Client: The target is a bacterial thiamine-binding protein domain-containing protein: MLAEIQVVPRPVGTADDRYKHVDAAIAVIQASGLRFEVHALGTVVEGPADKVWLLLQAVHQATLEAGAERTLSIIKVSSGAQAGGPSVADLVRKFRP

The starting design is a 63-residue minibinder: MKEIIRNFFNAGIAARRAGDRSKAIFLFKIHIRAAEMAASDEDTEDEKRKFRQALRELRELQQ

Folding the sequences together gives this model.
């Protein structure tokens, strides 16, 4: 399963750490051990569907746990009817020389 | 699913050993929430022990 998540916490951070709550979300993704890629407007993750769904929930909650008053998460998911649909590497490879 | 929950625990331990108290507190809380959500009668003794250890670590770090 392939997913992209963008978290939009309010506030985004604190006076001492302006992006604390967004960085907390990324830290959870890093700690998960799943394949991921950070982009300007979101983070792409790839793995088995049950692991990805659990991670998406953990990432959303991580912003609240870090101190955000509330959070909006924008999530895109792609999955196939059969296991082993195209990976991030497979999709990106088409557009690299 | 249990692999990711274990990875959160291990990341919490690594942060504590690195002296990053706030990150350790955060990651142990993430582990505990994920473990509670995925709790079942089929949890191994190792998983239960890690959950109890995460609670102890959190208590110690927040003093």
């Amino acid at each position: 399963m392939l997913a992209e998540i963008q978290v939009v916490p309010r506030p985004v951070g604190t006076a001492d750490d302006r992006y604390k709550h967004v960085d907390a979300a990324i830290a959870v993704i890093q700690a998960s051990g799943l394949r991921f890629e950070v982009h300007a407007l979101g983070t792409v993750v790839e793995g088995p569907a049950d692991k990805v769904w659990l991670l998406l929930q953990a990432v959303h909650q991580a912003t609240l746990e870090a101190g955000a008053e509330r959070t909006l998460s924008i999530i895109k998911v792609s999955s196939g009817a059969q296991a082993g649909g195209p990976s991030v590497a497979d999709l990106v490879r088409k557009f690299r020389p | 699913m249990k692999e990711i929950i274990r990875n959160f625990f291990n990341a919490g331990i690594a942060a504590r050993r690195a002296g990053d108290r706030s990150k350790a507190i955060f990651l142990f809380k993430i582990h505990i929430r994920a473990a509670e959500m995925a709790a079942s009668d089929e949890d191994t003794e190792d998983e239960k022990r890690k959950f109890r250890q995460a609670l102890r670590e959190l208590r110690e770090l927040q003093q």

How does it sit?

Consultant: All structures and binding effects here are predicted, not measured. Two binder helices lie against a largely helical target surface. On the first, I4 and I5 touch target L54, and F8 rests among target V28, A31, S32 and A58. On the second, F26 and I30 both meet target V28 and A62. Salt bridges join binder E3 to target K51, and binder K29 and R33 to target E65.

Client: Take each binder variant against the parent sequence, meaning the best design so far. How does I4V look for binding?

Consultant: Promising: predicted binding improves. Valine is one carbon smaller than isoleucine, yet it touches the same target residues, S32, L34, K51 and L54. Elsewhere, binder M1 gains packing against target D50, and binder F26 against target A66, so the smaller side chain may let the binder settle more comfortably. I4V joins the parent sequence.

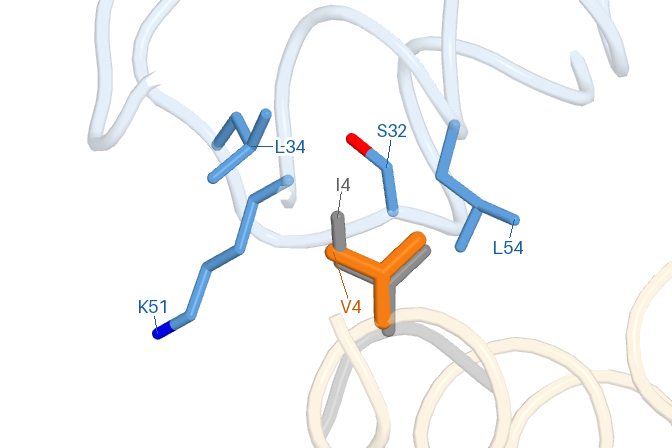
I4V beside target S32, L34, K51 and L54, with the old side chain gray, the new one orange and target residues blue. Each close-up shows one of several predicted models, with close polar atoms joined by dashes; the discussion ignores those that don't recur across predictions.

Client: Is I30Y bad news for binding?

Consultant: Yes, the prediction is much worse. Isoleucine on the second helix fits against target V28 and A62, whereas with tyrosine the binder has no reliable placement. The long ring probably needs more room than this spot offers.

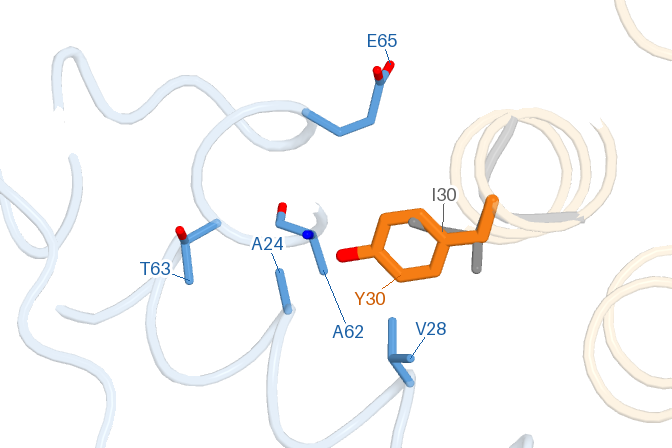
I30Y laid onto the parent's pose, near target V28, A62 and E65.

Client: Label A34L as gain, loss or neutral.

Consultant: A large predicted loss. This second-helix alanine only grazes target L54, and leucine leaves the binding arrangement uncertain. A light contact need not mean there is a cavity to fill, and leucine may simply crowd the site.

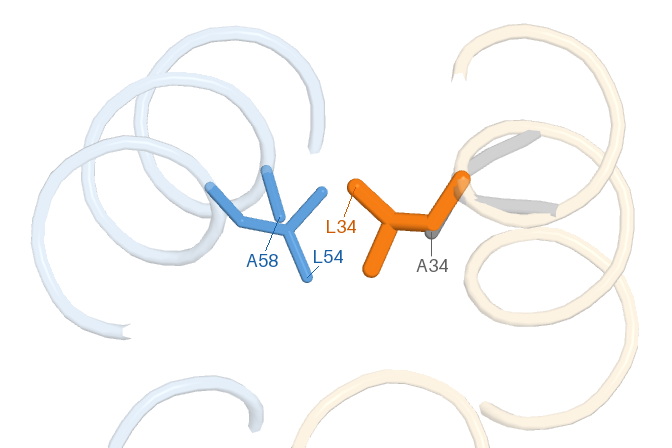
A34L laid onto the parent's pose, beside target L54 and A58.

Client: Claim: the variant with F26S and M37L binds about as well as the parent sequence. True or false?

Consultant: False; it is expected to bind far worse. Binder F26 covers target A24, V28, A62, E65 and A66, while serine hardly reaches E65. Farther along the second helix, leucine keeps little of methionine's contact with target Q57. Binder M1 also loses its backbone hydrogen bond to target D50. Lost nonpolar packing is a plausible cause, but neither replacement can be blamed alone.

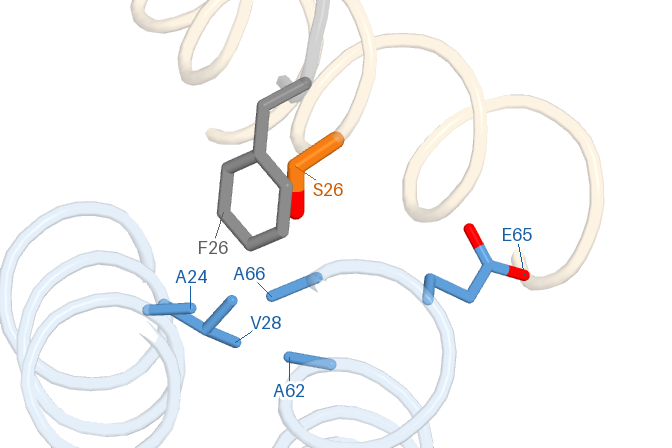
F26S with target A24, V28, A62, E65 and A66.

Client: How does M1S with E36R look?

Consultant: Promising: computed binding improves. At the binder's tip, serine keeps methionine's backbone hydrogen bond to target D50 and its contacts with D50 and L54. Binder position 36, on the second helix, makes no lasting target contact as either residue. Binder F8 gains target L55, but the contacts do not show which replacement helps. Both enter the parent sequence.

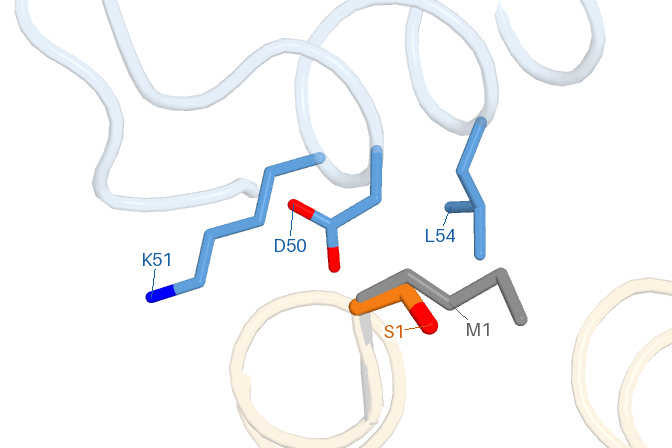
M1S with target D50, K51 and L54.

Client: Would F8I be bad news?

Consultant: Yes, modelled binding falls sharply. The phenylalanine ring spans target V28, A31, S32, L55 and A58, while isoleucine merely brushes V28 and A31. Being hydrophobic seems insufficient here without the ring's reach and breadth.

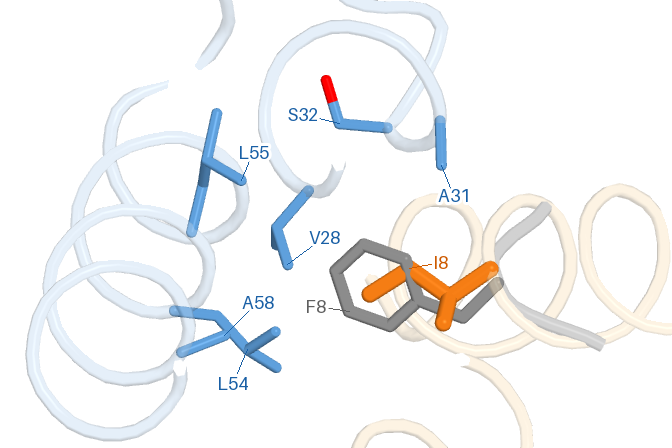
F8I among target V28, A31, S32, L55 and A58.

Client: Is F8S a gain, a loss or neutral?

Consultant: A heavy loss in predicted binding. A small polar side chain replaces that same well-packed ring, and no dependable complex emerges. Serine presumably leaves the nonpolar patch around target V28 and L55 uncovered.

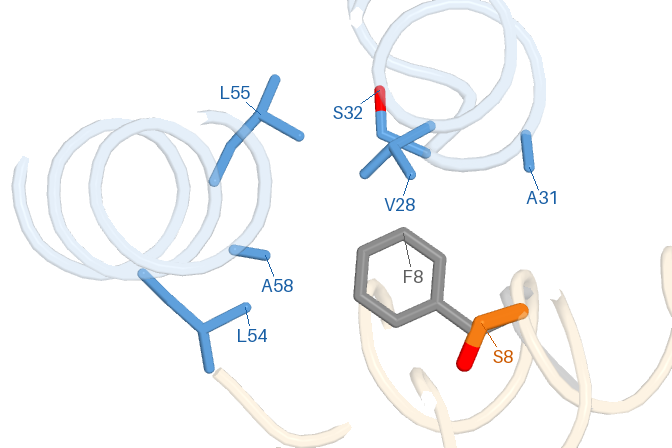
F8S laid onto the parent's pose, near target V28, L55 and A58.

Client: True or false: F26W with I30Y leaves binding about the same?

Consultant: False; predicted binding is far weaker. Binder F26 and I30 share target V28 and A62, and with both enlarged the binder cannot be placed with confidence. Crowding is a reasonable inference. I30Y already does badly alone, so this says little about tryptophan itself.

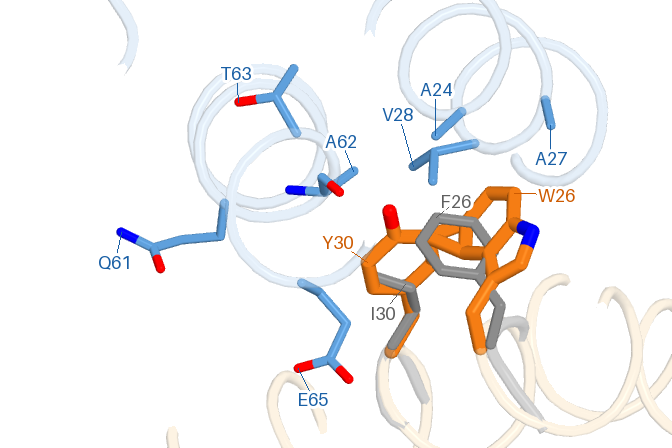
F26W and I30Y laid onto the parent's pose, near target A24, V28, A62 and E65.

Client: How does F26V look?

Consultant: Promising: binding is predicted to improve. Valine gives up the ring's contacts with target V28 and E65, keeps A24 and A62, and picks up A66. Binder K23 now reaches target A27, binder L27 meets target V28, and binder S1 trades some packing for another hydrogen bond to target D50. A compact nonpolar residue may let its neighbors on the helix approach the target. The parent sequence takes on F26V.

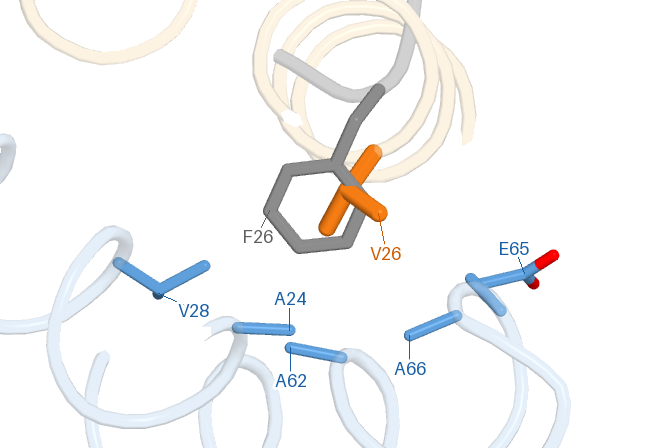
F26V with target A24, V28, A62, E65 and A66.

Client: Is N7K bad news for the binder?

Consultant: Yes, expected binding drops a long way. Asparagine on the first helix lies against target S32 and hydrogen-bonds to its backbone. Lysine loses that bond and only skims target A31, S32 and G33. The short amide probably has a geometry that the long, flexible side chain cannot reproduce.

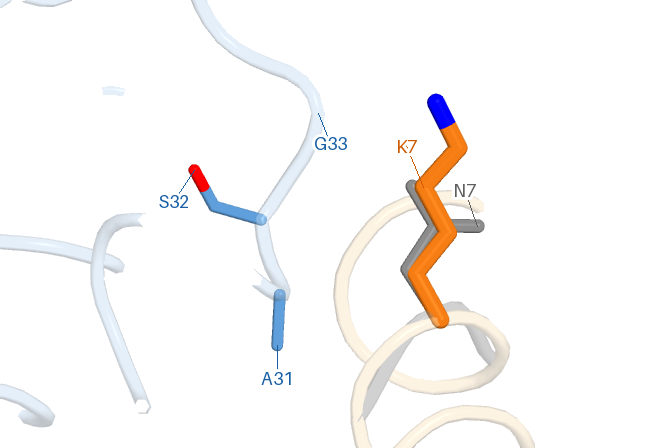
N7K beside target A31, S32 and G33.

Client: Gain, loss or neutral for F8E?

Consultant: A large computed loss. In this parent the ring contacts target V28, S32, L54, L55 and A58, while glutamate yields no trustworthy arrangement. Besides removing the ring, it would put a charge among mostly nonpolar groups, which is generally costly.

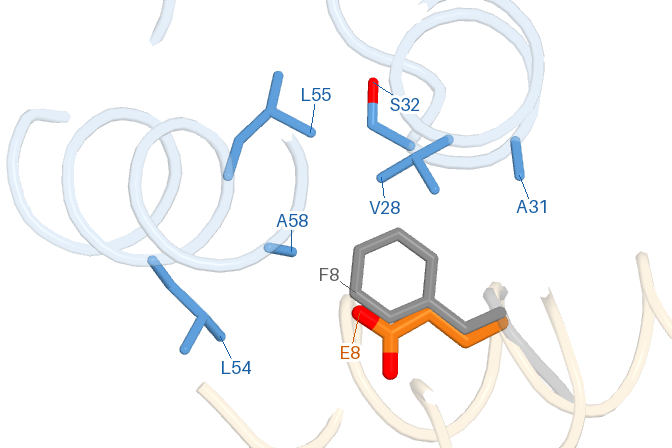
F8E among target V28, S32, L54, L55 and A58.

Client: Claim: I30Y, made on the present parent sequence, binds about as well as that parent. True or false?

Consultant: False; predicted binding is again far worse. Binder I30 now sits against target V28, A58, Q61 and A62, and tyrosine still leaves the complex unresolved. Shrinking nearby binder residue 26 apparently does not make room for it.

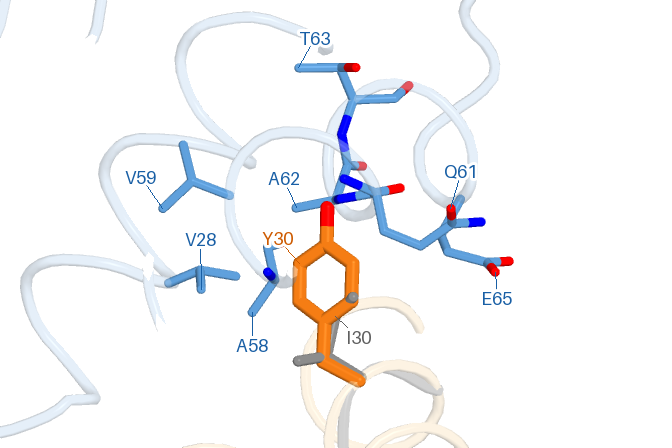
I30Y laid onto the parent's pose, near target V28, A58, Q61 and A62.

Client: How does F8I with V26L look?

Consultant: Poor; modelled binding deteriorates. Isoleucine again exchanges the ring's broad packing for faint contact with target V28 and A31. Leucine keeps target A24 and A62 but loses A66, and binder K23 leaves target A27. The earlier F8I result makes it the likelier cause, though leucine's own effect is not isolated.

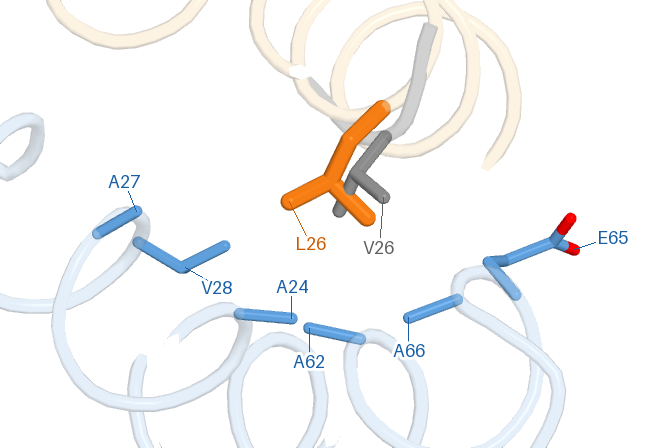
V26L with target A24, A27, A62 and A66.

Client: Is I30F with R33Y bad news?

Consultant: Yes, very bad for predicted binding. Binder I30 nestles by target V28, A58, Q61 and A62, and binder R33, a helical turn away, also touches Q61. With both aromatic, there is no convincing placement. That fits limited space at binder position 30, although R33Y may contribute.

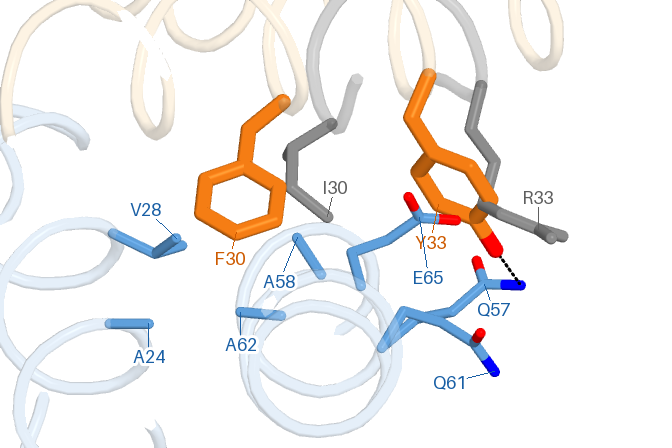
I30F and R33Y with target V28, A58, Q61 and A62.

Client: Label E3D as gain, loss or neutral.

Consultant: Neutral, with predicted binding about the same. Aspartate is shorter than glutamate but keeps the first helix's salt bridge to target K51, suggesting that either length serves. The parent sequence retains E3.

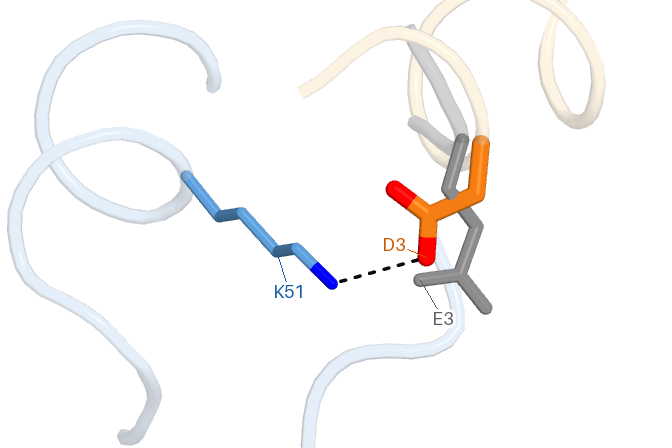
E3D beside target K51.

Client: Claim: the variant with K29N and R33E and the parent sequence bind about equally. True or false?

Consultant: False; the variant's computed binding is much poorer. On the second helix, asparagine turns lysine's salt bridge with target E65 into a hydrogen bond, and glutamate loses arginine's contact with target Q61. Making the binder more negative near that acidic E65 probably hurts, but the two effects cannot be separated.

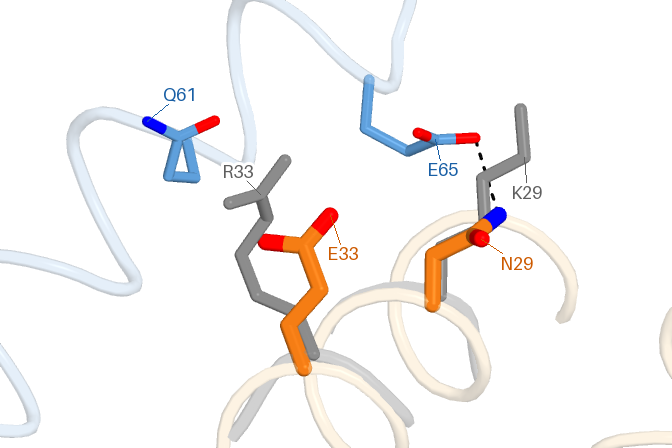
K29N and R33E with target Q61 and E65.

Client: Which design ranks best overall?

Consultant: The one carrying M1S, I4V, F26V and E36R. It is predicted to bind far better than the start, and its interface is modelled with confidence. Its sequence is: SKEVIRNFFNAGIAARRAGDRSKAIVLFKIHIRAARMAASDEDTEDEKRKFRQALRELRELQQ

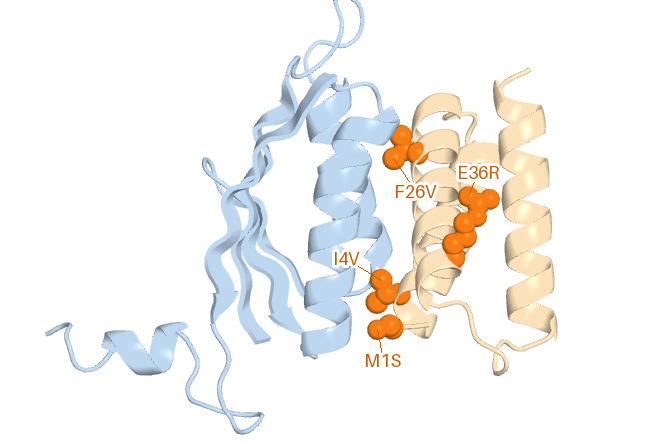
The final complex, with the target pale blue, the binder pale orange and side chains that differ from the start as orange spheres.

Client: What does this target want from a binder?

Consultant: The predictions favor nonpolar side chains sized to their sites. Binder position 8 does best with phenylalanine, spread across target V28, L54, L55 and A58, and position 30 with isoleucine, against target V28 and A62. Compact valines suit binder position 4, by target L54, and position 26, by target A24, A62 and A66.

Around that core, they favor binder N7 bonding to the backbone of target S32, an acidic residue at binder position 3 facing target K51, and keeping the basic pair K29 and R33 near target E65 and Q61. They argue against smaller or charged residues at binder position 8, aromatic rings at 30, lysine at 7 and leucine's added bulk at 34.